Scientist: The target is the bacterial hydrogenase maturation factor HypA: MHELSIANRIVELVAEHVREAGAARATAVTVRIGGLSCVHEDALRFSFDLVREGTPLADATLQIVSVPVTIWCGPCGREVALPGIQKFACPACGTPSGDIRAGRELDLESIELESIELGEDAAAGAVPRPPSRIPLPPAP

The starting design is a 90-residue minibinder: SFFLLNPIEELGEDDDTATFLFVFEDDDGEEIKLEATYSKKEGKITEFIMYEGGEETEIDFDEPTDDPDIKFFKGIVKAIVETRVSLLNQ

In silico complex, binder last:
């Protein structure tokens, strides 16, 4: 359910970018997924494989960048990554912290597009153009 | 100190709200359950219920508190719920 909703949103956003760019299709999609999202990577990949059918993403590769949850530890004077979301405390000193510095990411990082190029030799087997990568702004 | 026993569980969702369950265990092994209801229309948590020792306490999520445990729960629940209800940026 949660992963299915995210997969549908990926398709919606990427398909709009494909249309706006006048591209033929997407060849790769990169998303950033923070640990606080509680997204299971295998479930997201399964959902994406289901929802991409019949869309401009039908043959697209989904790339997932997992971002660990990071808190600020006052006593240690640094940011520390948490091994998971079961305990919000510094792994080194045990001090609890709700000062979250990373792990809320849920955004499109980039899209690779295959252009529709009508060159002088398009019908005669012109060399296909390589995919274009569109970097997207991070979430607020 | 509290330990989150389960991944966030979504109890229900309709057009206006989504409700989530958190189960923490304290240092004595006692379970503390927190239900948070997020309002899509208001863009925030509008209901927050704590279950502890068989007692149900409704907590005003927006009211400041001096209780460090309640502050901790509000902070963590808010961060996870708001991240969970987010969809990818446009």
């Amino acid at each position: 359910m949660h992963e299915l909703s995210i997969a549908n949103r990926i398709v919606e956003l990427v398909a709009e970018h494909v249309r706006e760019a006048g591209a033929a299709r997407a060849t790769a999609v990169t998303v950033r997924i923070g640990g606080l999202s509680c997204v299971h990577e295998d479930a997201l990949r399964f959902s994406f494989d289901l929802v991409r059918e019949g869309t401009p993403l039908a043959d697209a590769t989904l790339q997932i960048v997992s971002v660990p949850v990071t808190i600020w530890c006052g006593p240690c004077g640094r940011e520390v990554a948490l091994p998971g979301i079961q305990k919000f405390a510094c792994p080194a000193c045990g001090t609890p912290s709700g000062d979250i510095r990373a792990g809320r990411e849920l955004d499109l990082e980039s899209i690779e597009l295959e252009s529709i190029e009508l060159g002088e030799d398009a019908a005669a087997g012109a060399v296909p153009r390589p995919p274009s990568r569109i970097p997207l702004p991070p979430a607020p | 100190s509290f330990f989150l026993l389960n991944p966030i569980e979504e109890l229900g969702e309709d057009d206006d709200t989504a409700t989530f369950l958190f189960v923490f265990e304290d240092d004595d092994g006692e379970e503390i359950k927190l239900e948070a209801t997020y309002s899509k229309k208001e863009g925030k948590i509008t209901e927050f219920i704590m279950y502890e020792g068989g007692e149900e306490t409704e907590i005003d999520f927006d009211e400041p508190t001096d209780d460090p445990d309640i502050k901790f729960f509000k902070g963590i629940v808010k961060a996870i719920v708001e991240t969970r209800v987010s969809l990818l940026n446009q």

How does it sit?

Colleague: Every structure and binding outcome here is computed rather than measured. The binder's helix lays F72, I76, A79, I80 and T83 along target F88, P96, G98, I100, L36 and S37. Further on, binder R84 meets target H2, and L88 lies against target I6, I10 and L106. In the binder's N-terminal loop, F3 touches target Q86 and K87, L4 forms a backbone hydrogen bond with Q86, and I8 touches target C38. This is our first template, the design to beat.

Scientist: Is the T17S, L88F variant better, worse or the same for binding?

Colleague: About the same, by prediction, so the template stays. Position 17, on a strand, has no lasting target contact either way. On the helix, phenylalanine keeps leucine's contacts and also reaches target V31 and R9, with no evident benefit.

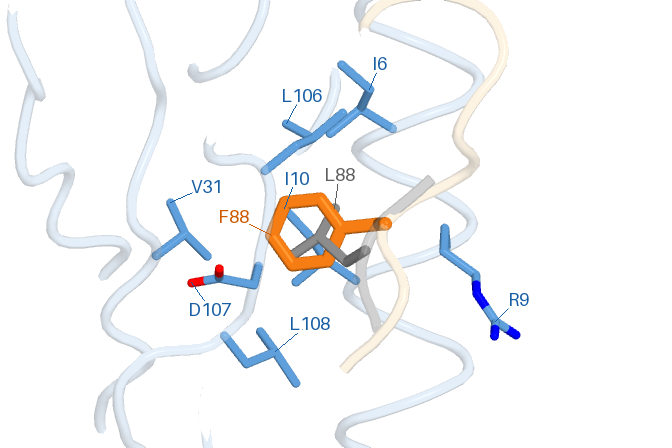
L88F beside target I6, R9, I10, V31 and L106, with the old side chain gray, the new one orange and target residues blue. These views use one predicted model apiece and draw its polar contacts as dashes; the description keeps to bonds found in a majority of the models.

Scientist: Predict the outcome of R84Q with L87I on complex formation.

Colleague: It is predicted to be favoured, and this becomes the template. Arginine rested against target H2, whereas glutamine hydrogen-bonds to the backbone of target L36 and S37. Nearby on the helix, leucine only grazed the target, while isoleucine settles against its H2, S37 and L106. Either swap, or both, could be responsible.

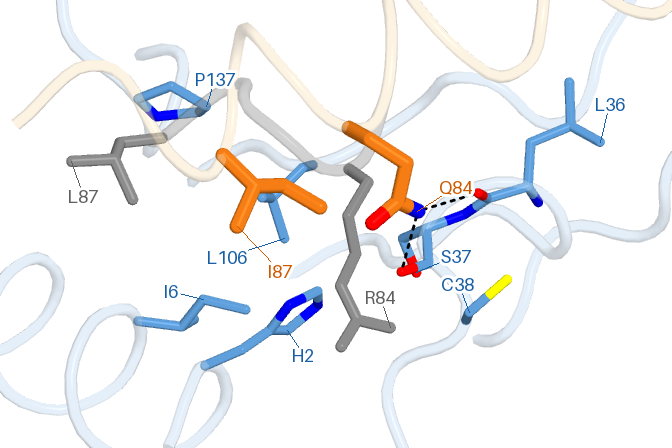
L87I and R84Q near target H2, L36, S37 and L106.

Scientist: What would you expect L4F, A79R, S86M and I87M to do to binding strength?

Colleague: Probably weaken it greatly. Binder F4 keeps the backbone bond and adds target I85 and F88, though F3 loses target Q86. Both methionines keep their predecessors' partners. Binder R79 still touches target I100 but brings positive charge close to target R104. Repulsion is plausible, although no swap is isolated.

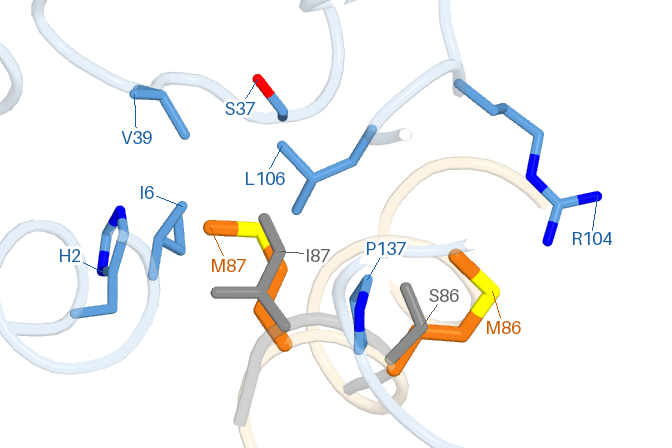
I87M and S86M near target H2, S37, L106 and P137.

Scientist: Rate L4I, I8L, A79L and Q84R: helps, hurts or neutral?

Colleague: The set is predicted to hurt badly. No reliable pose emerges, so the new contacts are unknown. Arginine replaces the glutamine that bonded to the target backbone, and leucine adds bulk where alanine faced target I100. The loop swaps alter residues touching target Q86 and C38. Any could contribute.

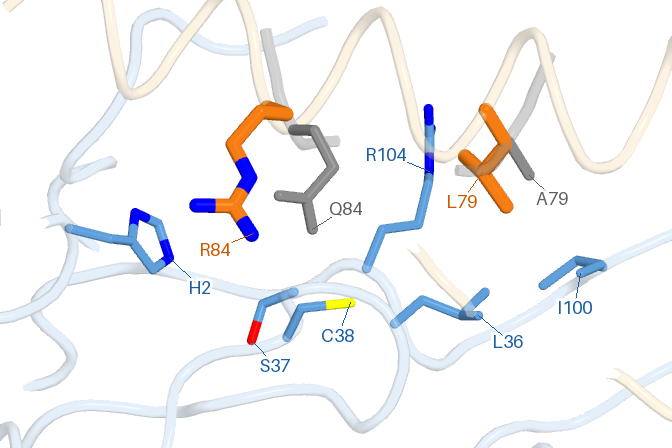
Q84R and A79L near target L36, S37, I100 and R104.

Scientist: Is the Q84D version a better binder than the template?

Colleague: No, it is predicted to be far poorer. Aspartate loses the hydrogen bonds to target L36 and S37 and only brushes H2, while binder T83 loses L36. This lone swap suggests that glutamine's reach and amide matter: aspartate is shorter, charged and unable to donate a hydrogen bond.

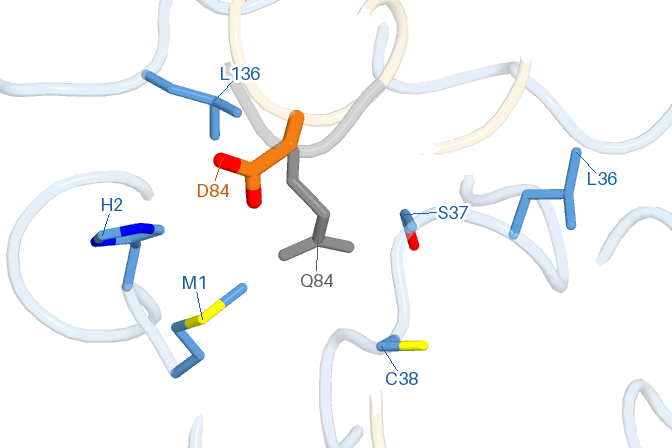
Q84D near target H2, L36 and S37.

Scientist: Is the F72S, T83G, Q84Y, Q90D variant better, worse or the same?

Colleague: Far worse, by prediction, with no trustworthy pose. Binder F72 had covered target F88 and P96 through G98, T83 had met target L36, S37 and R104, and terminal Q90 had hardly touched anything. Losing packing and the glutamine together, with a helix-loosening glycine added, may be too much.

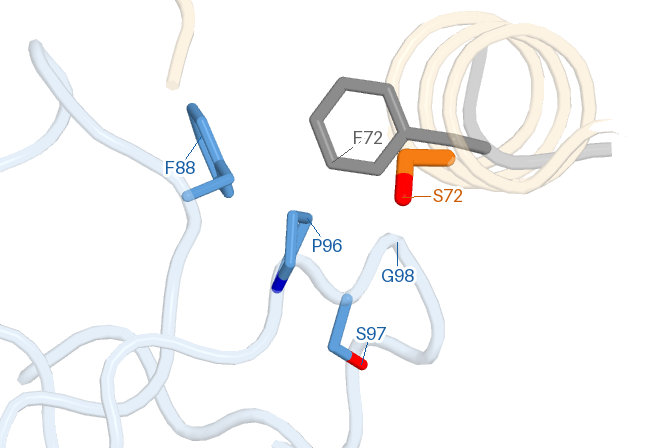
F72S near target F88, P96, S97 and G98.

Scientist: Predict the effect of S86A on complex formation.

Colleague: It is predicted to be favoured, so S86A joins the template. Both residues lie against target P137, so the contacts alone don't explain it. Alanine may suit that nonpolar ring better than a hydroxyl does, and it generally stabilises helices.

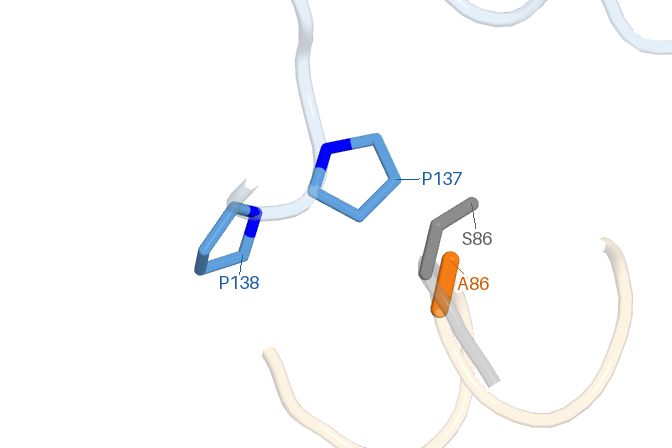
S86A beside target P137 and P138.

Scientist: What should S1G and G75N do to binding strength?

Colleague: Probably weaken it. The first residue scarcely touches the target either way. Asparagine presses on target G98, which glycine only skimmed. Despite gains elsewhere, binder A79, A86 and I87 lose target I100, P137 and H2, respectively. The added side chain may nudge the helix out of place.

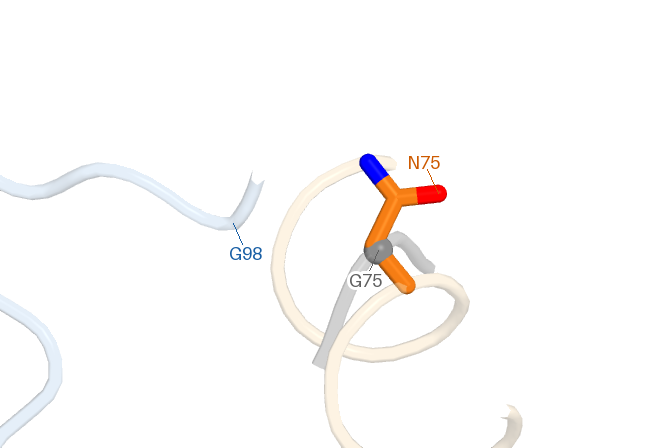
G75N beside target G98.

Scientist: Does F3E help, hurt or make no difference?

Colleague: It is predicted to be neutral, and is not kept. Glutamate holds on to target Q86 but loses K87, while binder N89 gains target P138. This loop position apparently doesn't need an aromatic ring.

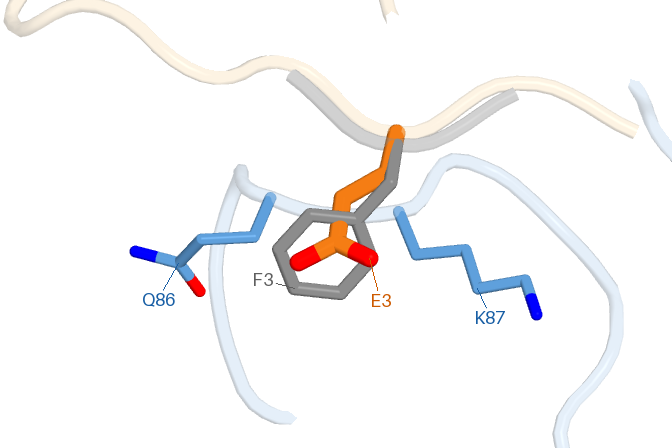
F3E beside target Q86 and K87.

Scientist: Is the L88P version a better binder?

Colleague: No, they are predicted to be on par, so leucine stays. In this template it touches target H2, while proline touches target S5. Binder I8 and I87 gain target I85 and I6, respectively. Proline usually disrupts helices, but may be tolerated so near the end.

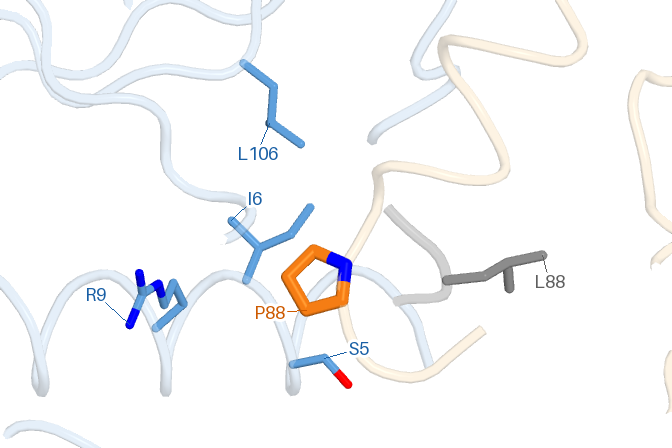
L88P near target S5, I6, R9 and L106, with the old binder laid onto the new pose.

Scientist: Is the F3M, A79V, Q84Y, I87L variant better, worse or the same?

Colleague: The prediction is far worse. Tyrosine trades the bonds to the target's L36 and S37 backbone for one to H2. Binder L87 loses target H2, M3 loses K87, and V79 adds R104. Binder T83 and A86 also lose target L36 and P137. That fits a need for glutamine at 84, though the other swaps may share the blame.

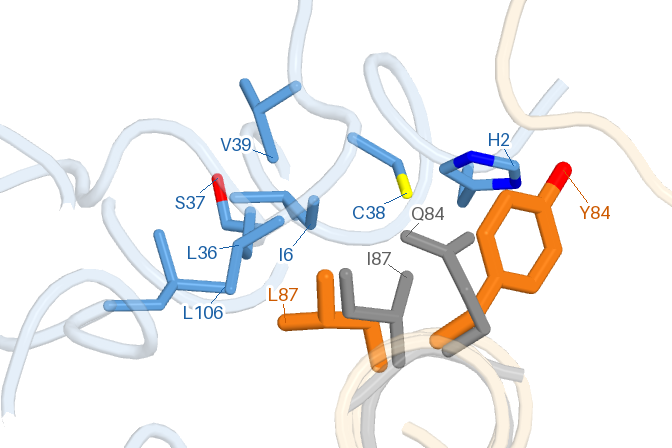
I87L and Q84Y near target H2, L36, S37, C38 and L106.

Scientist: Predict the outcome of F72L with I76Y on complex formation.

Colleague: It is predicted to be strongly disfavoured. Leucine keeps target P96 and S97 but loses F88 and G98. Tyrosine keeps target F88 and bonds to the I85 backbone, giving up G98 and I100. Further along, binder T83 and A86 lose target S37 and P137, so the larger ring may be shifting the helix.

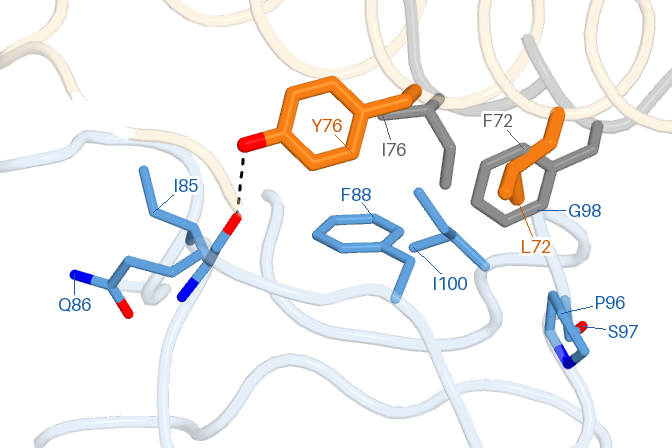
F72L and I76Y near target I85, F88, P96, S97 and I100.

Scientist: What would you expect of F72W and L88M for binding strength?

Colleague: They probably weaken it. Tryptophan adds hydrogen bonds to the backbone of target F88 and S97, while methionine has only slight contact with target H2. Binder Q84 and I87 gain contacts, but I76 loses target I100 and A86 loses P137. The new bonds may not repay the disturbed packing.

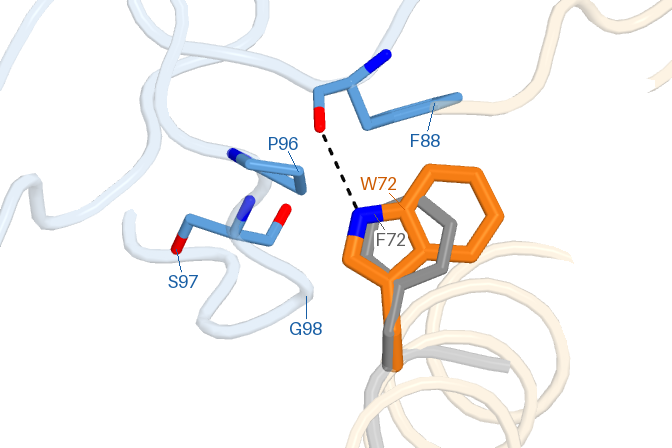
F72W near target F88, P96, S97 and G98.

Scientist: Rate F3E, N6G, I8P and F72V: helps, hurts or neutral?

Colleague: The set is predicted to help, and becomes the template. Binder E3 touches target Q86 and K87, and position 6 still has no stable contact. Binder P8 only grazes target C38, which P7 now meets. Valine keeps just target P96 and S97, I76 loses G98 and I100, and I87 gains target I6. These contacts don't readily explain the gain. Glycine and proline may reshape the loop favourably, but only F3E has appeared alone, and it was neutral.

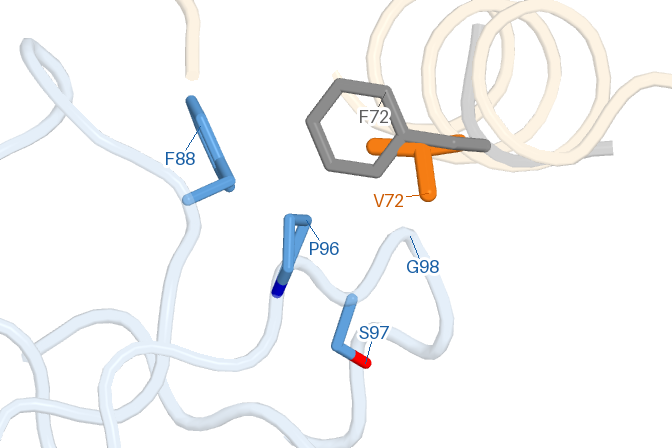
F72V near target F88, P96, S97 and G98.

Scientist: Is the version with F2L and I80Y a better binder?

Colleague: No, it is predicted to be poorer. Loop position 2 skims target Q86 and K87 either way. Isoleucine sat against target L36, which tyrosine hardly reaches, and binder P7 loses target C38. Binder E82 gains a salt bridge to target R104, but K78 brings like charge near it. Tyrosine seems a poor fit at 80.

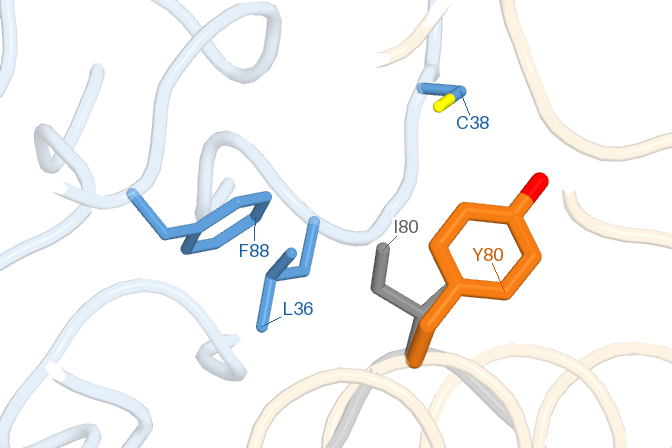
I80Y near target L36, C38 and F88.

Scientist: Is the F2W, I76W variant better, worse or the same?

Colleague: Worse, by prediction. Position 2 remains marginal. Where isoleucine touched only target F88, tryptophan also reaches V69, I71, L82 and others, and bonds to the S97 backbone. Yet binder A79 loses target I100 and I80 loses L36. As with tyrosine here, bulk may unseat the rest of the helix.

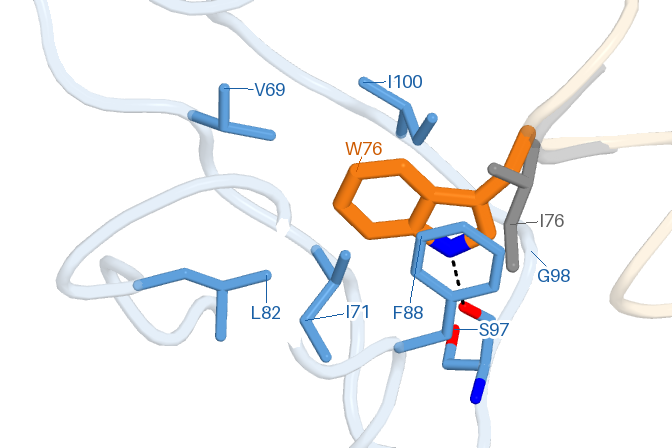
I76W near target V69, I71, L82, F88, S97 and I100.

Scientist: Which design comes out best overall?

Colleague: The one carrying F3E, N6G, I8P, F72V, R84Q, S86A and L87I, predicted to bind far better than the start, with a confidently modelled interface: SFELLGPPEELGEDDDTATFLFVFEDDDGEEIKLEATYSKKEGKITEFIMYEGGEETEIDFDEPTDDPDIKVFKGIVKAIVETQVAILNQ

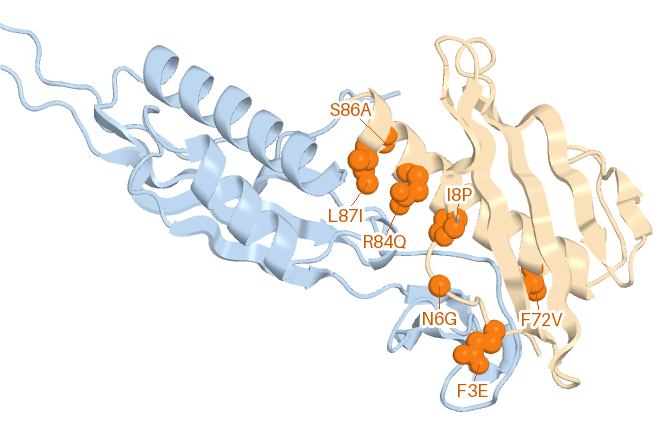
The whole final complex, with the target pale blue, the binder pale orange and side chains that differ from the start as orange spheres.

Scientist: So what does this target want from a binder?

Colleague: The predictions favor a closely seated helix with modest, mostly nonpolar side chains. Binder V72 meets target P96, I76 meets F88, A79 meets I100, I80 and T83 meet L36, and I87 meets H2, I6 and L106. The best evidence, from single swaps, supports glutamine at 84, bonding to the backbone of target L36 and S37, and alanine at 86 against target P137. In the loop, binder L4 keeps its backbone bond to target Q86, while position 3, like 88 on the helix, tolerates quite different residues.

The predictions argue against aspartate at 84. Less certainly, since those swaps came in groups, they argue against other replacements there, large aromatics at 76 or 80, tryptophan at 72, and enlarging 75 or 79, especially with positive charge near target R104. Extra contacts at one position tend not to pay when the rest of the helix loses its own.